Biochemist: The target is D,D-heptose 1,7-bisphosphate phosphatase from Helicobacter: MQKAIFFDRDGVINKDFGYVHKVQDFIFFEDFFACAAAFKTKNYKLIVVTNQSGIERGYYDVEDFLKLSKFMQDSIFKKLKFRLDRIYFCPFLNDEKKRKPAPGMIFQAQSDFNLNLSECLLVGDNISDIKAGQNAGVGELFLINRDFKNIDSNNLNAKVINNLNEIIK

The starting design is a 67-residue minibinder: METEEIKRLKAQLREAFKQLRAAIAEAAAGNDTPAIKRKKRRLIELILPLISRLPFSAADEVFLEGQ

Backbone model:
Amino acid sequence: MQKAIFFDRDGVINKDFGYVHKVQDFIFFEDFFACAAAFKTKNYKLIVVTNQSGIERGYYDVEDFLKLSKFMQDSIFKKLKFRLDRIYFCPFLNDEKKRKPAPGMIFQAQSDFNLNLSECLLVGDNISDIKAGQNAGVGELFLINRDFKNIDSNNLNAKVINNLNEIIK
Amino acid sequence: METEEIKRLKAQLREAFKQLRAAIAEAAAGNDTPAIKRKKRRLIELILPLISRLPFSAADEVFLEGQ
């Protein structure tokens, strides 16, 4: 069985301006590159799971998402000489199986890559990310607090971090 | 390298995107009615597995050429 790290996109990989779908609005967090490189070296699959309800809302379409995803992957490749292994997205407002906090995208990755989820990690910036990981049985869950807000983590089975360097052991 | 399966999937993806673009344009021109919303959702549901069965770069070629 293989291991993976699951990244949310907006707020984890790139700055979240809301419904980010244009190349000029996609700004990487620089700590993502070191994190991706470290887990690649440890033979983790690098997987994105992202809610993209802006598509069903009509703010952008699937083609816009795919163009931005290509830009992201090409930028990663220019910097790191590898790409992320897979990007999963849910374009729907209501999808009880796939849209986070539901675990459906994580289960699809488990099937596609033959993952041992108890040995996987998940990083998100929203409670729905953590709940998706919990519902799937992901072994380690990280809630990234980029804005240094006070977070009540007492009811979360997740470690609160401020940057991605904290999970590179 | 392009197999016959990849060519078939690309053709299916091009047709699905053509229909989705038309549905999006119809919604933008008038009302995004429940019927139009369902049509867009069904087309997206057809597109998602086609994307996942293509190599990373092959899906990009399909919609870049359609632009």

How does it sit?

Structural biologist: Every structure and binding effect here is a computed prediction, not a measurement. The binder's first helix sets Phe17 against target Val62 and Glu63. Its second lays Ile44 and Leu48 around target Pro91, and its third meets the target helix bearing Leu66, Lys67 and Lys70.

Biochemist: Tell me if leucine in place of Phe17, with glutamate in place of Gln19, compromises binding.

Structural biologist: Yes, predicted binding is compromised, so the starting design remains the current lead. Leu17 only grazes target Glu63, where the ring covered both Val62 and Glu63, and the binder shifts. Position 19 makes no stable contact either way. The lost ring is the likelier cause, though the substitutions come together.

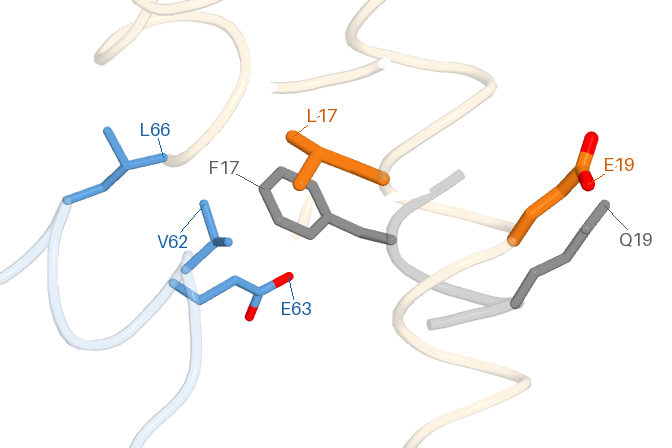
Leucine for Phe17 and glutamate for Gln19, with old side chains gray, new ones orange, and target Val62, Glu63 and Leu66 blue. Throughout, dashed lines are the polar contacts of just the one model drawn; only those that persist from model to model count as bonds in the text.

Biochemist: Verdict on leucine in place of Ile51, plus valine in place of Phe63?

Structural biologist: Greatly beneficial in the prediction, making this the current lead. Leu51 keeps target Leu66 and also reaches Phe89, while Val63 keeps Leu66 and Lys67 but leaves Glu63. Binder Leu48 gains target Phe92, and binder Gln67 hydrogen-bonds to target Lys67. The hydrophobic surfaces may nest better, but neither substitution can claim sole credit.

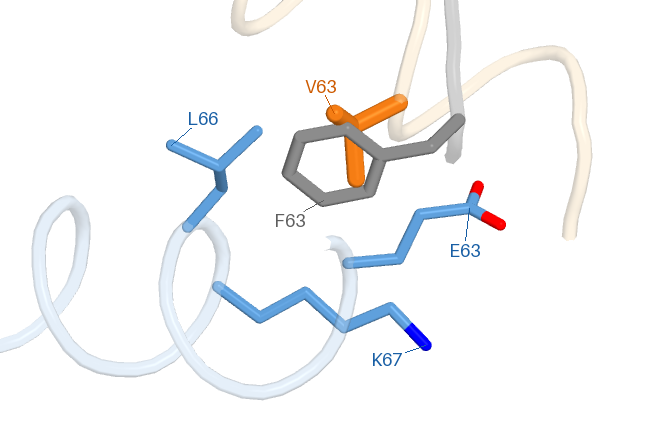
Valine for Phe63, beside target Glu63, Leu66 and Lys67.

Biochemist: Is threonine in place of Ile24, with arginine in place of Glu45, harmful or helpful?

Structural biologist: Harmful, the prediction says. The smaller Thr24 loses isoleucine's contact with target Asp61, while Arg45 rests on target Phe92 as glutamate did. Binder Gln67 also loses its hydrogen bond. Either substitution could be responsible.

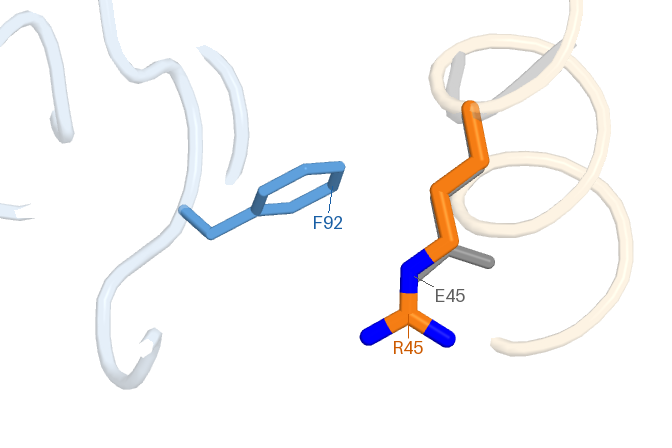
Arginine for Glu45, beside target Phe92.

Biochemist: Does the variant with histidine in place of Ile44 retain less affinity than the current lead?

Structural biologist: Yes, it is predicted to retain far less. Isoleucine sits among target Val62, Pro91 and Phe92, and histidine trades Val62 for Ile55. A polar ring probably suits this hydrophobic patch poorly.

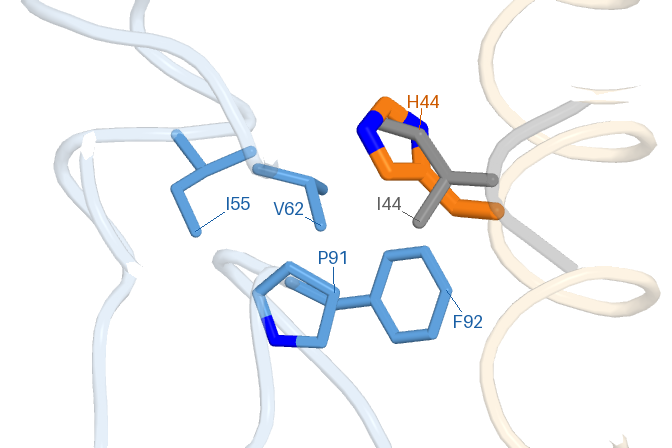
Histidine for Ile44, among target Ile55, Val62, Pro91 and Phe92.

Biochemist: How would asparagine in place of Ser52 change engagement with the target?

Structural biologist: It strengthens modelled engagement and joins the current lead. Serine, on the second helix, only brushes target Arg86. Asn52 hydrogen-bonds to Arg86 through the backbone, and its longer, amide side chain bonds to target Arg86 and Asp112, plausibly securing this polar edge.

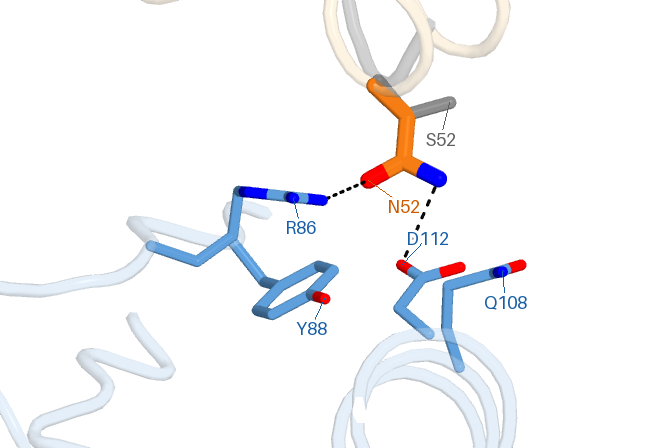
Asparagine for Ser52, near target Arg86, Tyr88, Gln108 and Asp112.

Biochemist: Does arginine in place of Asn52 leave affinity intact?

Structural biologist: No, predicted affinity drops. Arginine reaches target Gln108 and forms a salt bridge with Asp112, but gives up the bonds to Arg86. An exposed salt bridge may not repay that loss, especially with another positive charge nearby.

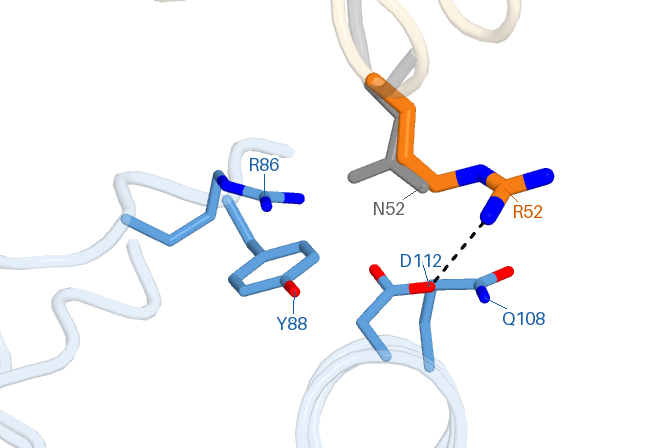
Arginine for Asn52, near target Arg86, Tyr88, Gln108 and Asp112.

Biochemist: Tell me if serine in place of Thr33 compromises binding.

Structural biologist: No, computed binding is intact. Neither residue makes lasting contact with the target from this loop, and the current lead keeps threonine.

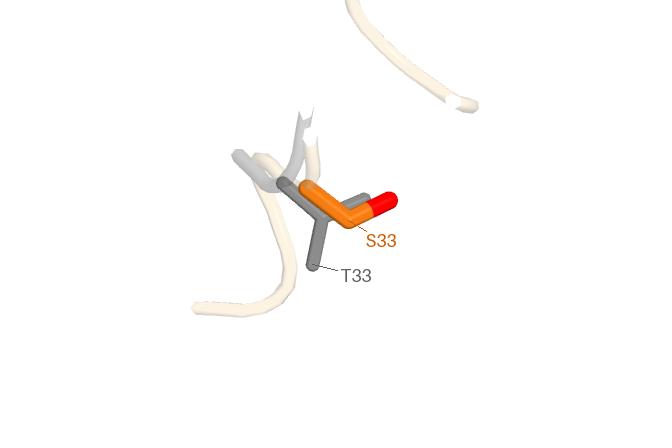
Serine for Thr33, with no target residue close enough to draw.

Biochemist: Verdict on tyrosine in place of Phe17?

Structural biologist: Severely detrimental, as modelled. The ring still meets target Val62 and Glu63 but loses Leu66, which phenylalanine reaches in the current lead. Binder Leu48 leaves target Phe92, and binder Asn52 loses its side-chain bonds. Perhaps the added hydroxyl is hard to bury and disturbs the wider fit.

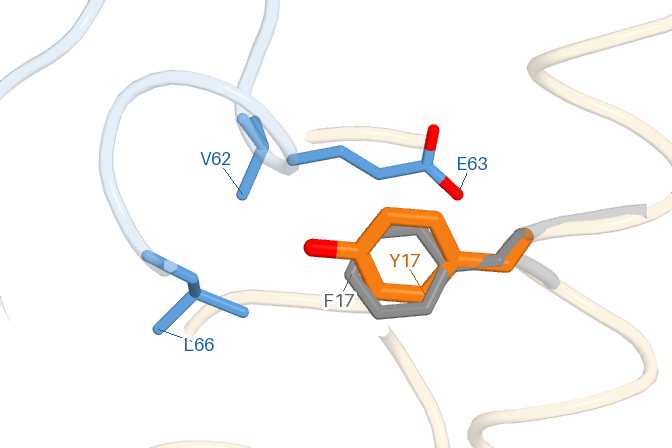
Tyrosine for Phe17, beside target Val62, Glu63 and Leu66.

Biochemist: Is isoleucine in place of Ala59 harmful or helpful?

Structural biologist: Helpful, by prediction, and it enters the current lead. Alanine makes no stable contact from the third helix, whereas isoleucine reaches target Leu66, probably burying more hydrophobic surface. Binder Asn52 now leans on target Tyr88 without its side-chain bonds to Arg86 and Asp112, suggesting those are dispensable.

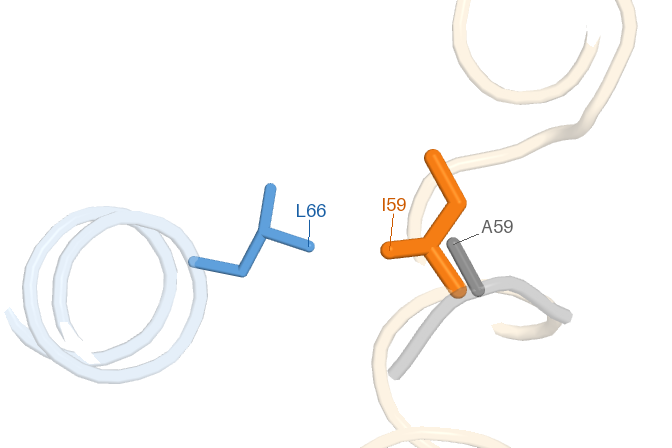
Isoleucine for Ala59, beside target Leu66.

Biochemist: Does the variant with asparagine in place of Gln67 retain less affinity than the current lead?

Structural biologist: Yes, it is expected to retain less. The binder's terminal glutamine lies against target Lys67 and hydrogen-bonds to it. Asparagine has the same amide on a chain one carbon shorter, and apparently cannot reach.

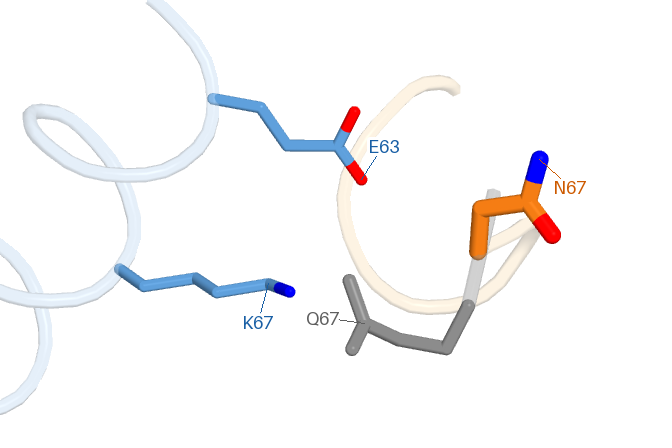
Asparagine for Gln67, near target Glu63 and Lys67.

Biochemist: How would isoleucine in place of Asp60 change engagement?

Structural biologist: It leaves predicted engagement about unchanged, so aspartate stays. Isoleucine keeps target Lys70 and adds Leu66, but binder Asn52 leaves target Tyr88, and binder Phe56 moves from target Asp85 and Arg86 to Ser69 and Lys70. Gains and losses may cancel.

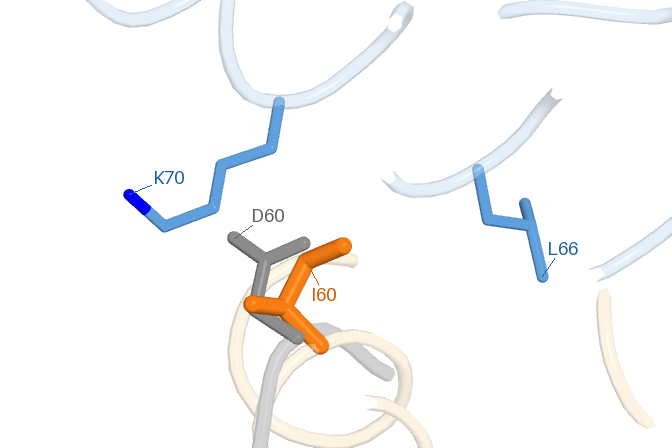
Isoleucine for Asp60, beside target Leu66 and Lys70.

Biochemist: Does tyrosine in place of Asn52 leave affinity intact?

Structural biologist: Yes, computed affinity is intact, and asparagine stays. Tyrosine preserves the backbone hydrogen bond to target Arg86 and the contact with Tyr88. It adds target Gln108, while binder Leu48 loses target Phe92, for no evident net gain.

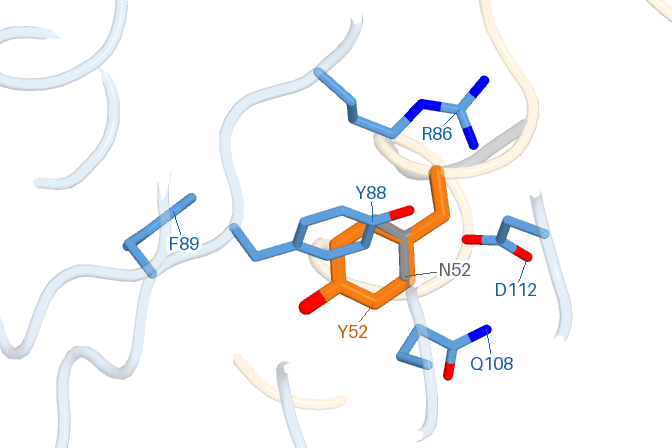
Tyrosine for Asn52, near target Arg86, Tyr88, Phe89, Gln108 and Asp112.

Biochemist: Tell me if tryptophan in place of Leu20, with leucine in place of Glu45, compromises binding.

Structural biologist: Yes, modelled binding suffers. Leu20 only skims target Val62, whereas tryptophan covers Asp61 and Val62, and Leu45 keeps glutamate's contact with target Phe92. However, binder Ile24 loses Asp61 and binder Leu48 loses Phe92. The bulky ring may displace useful packing, though the two substitutions' effects cannot be separated.

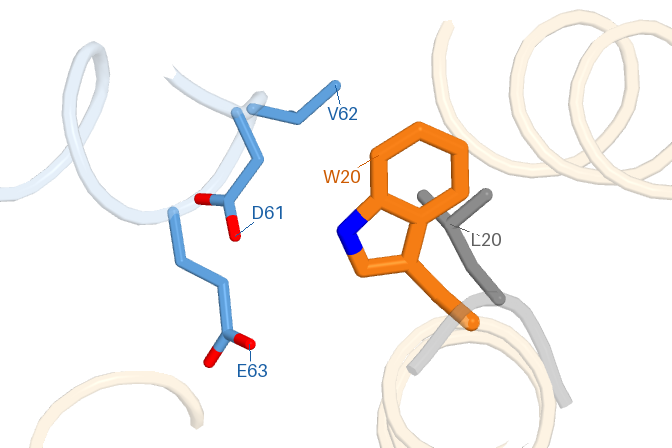
Tryptophan for Leu20, beside target Asp61, Val62 and Glu63.

Biochemist: Verdict on alanine in place of Pro34?

Structural biologist: Neutral in the prediction, so proline stays. Neither residue consistently touches the target from the start of the second helix.

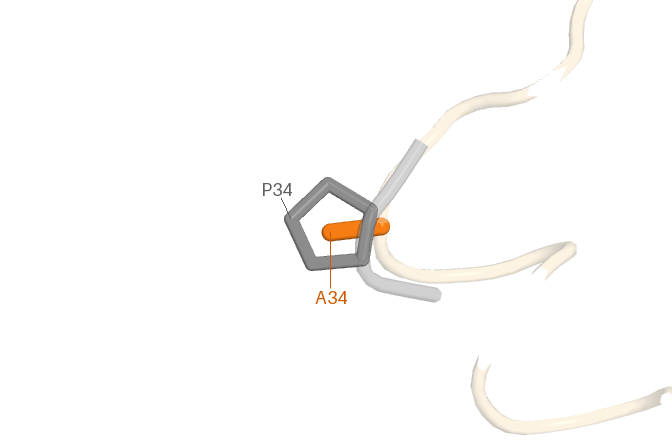
Alanine for Pro34, with no target residue close enough to draw.

Biochemist: Is leucine in place of Ile44 harmful or helpful?

Structural biologist: Neither, as computed, and isoleucine stays. Leucine keeps target Val62, Pro91 and Phe92 and adds Ile55. Histidine also reaches Ile55, so staying nonpolar and holding Val62 seem to matter more.

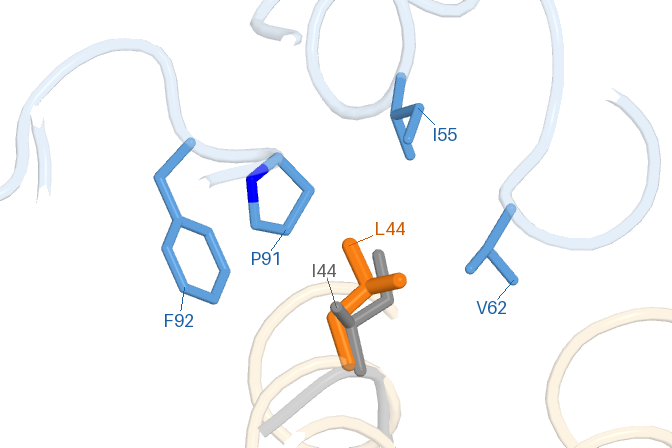
Leucine for Ile44, among target Ile55, Val62, Pro91 and Phe92.

Biochemist: Does the variant with aspartate in place of Asn52 retain less affinity than the current lead?

Structural biologist: No, its predicted affinity is about the same, and the current lead stands. Like asparagine and tyrosine, aspartate touches target Tyr88 and makes the backbone hydrogen bond to Arg86. Arginine lacks that bond, which suggests it counts for more than any particular side-chain contact.

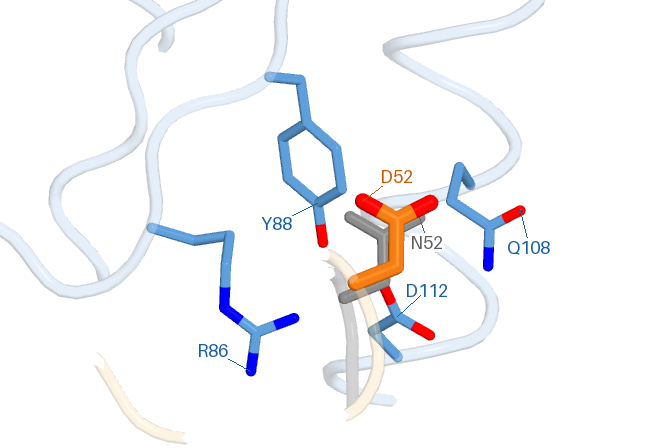
Aspartate for Asn52, near target Arg86, Tyr88, Gln108 and Asp112.

Biochemist: Which design ranks highest overall?

Structural biologist: The one carrying Leu51, Asn52, Ile59 and Val63. It is predicted to bind far better than the start, with a confidently modelled interface.

Its sequence is: METEEIKRLKAQLREAFKQLRAAIAEAAAGNDTPAIKRKKRRLIELILPLLNRLPFSAIDEVVLEGQ

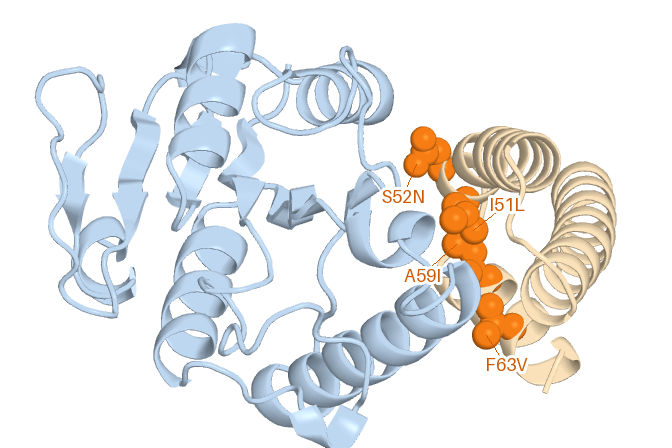
The final complex, with the target pale blue, the binder pale orange and side chains that differ from the start as orange spheres.

Biochemist: What does this target want from a binder?

Structural biologist: The predictions favor a closely fitted hydrophobic center. That means binder Phe17 against target Val62 and Leu66, isoleucine or leucine at 44 against target Val62, Pro91 and Phe92, and Leu48 across target Phe89, Pro91 and Phe92. Aliphatic side chains at binder positions 51, 59 and 63 surround target Leu66.

At the edges, they favor a residue at 52 that keeps the backbone bond to target Arg86, and glutamine at 67, long enough to reach target Lys67. Binder Arg21 and Arg41 form salt bridges with target Glu63 and Glu56, though no variant tests them.

They argue against tyrosine at 17, histidine at 44, arginine at 52 and asparagine at 67. Leucine at 17, tryptophan at 20, threonine at 24 and replacing Glu45 are also suspect, but that evidence comes only from paired substitutions.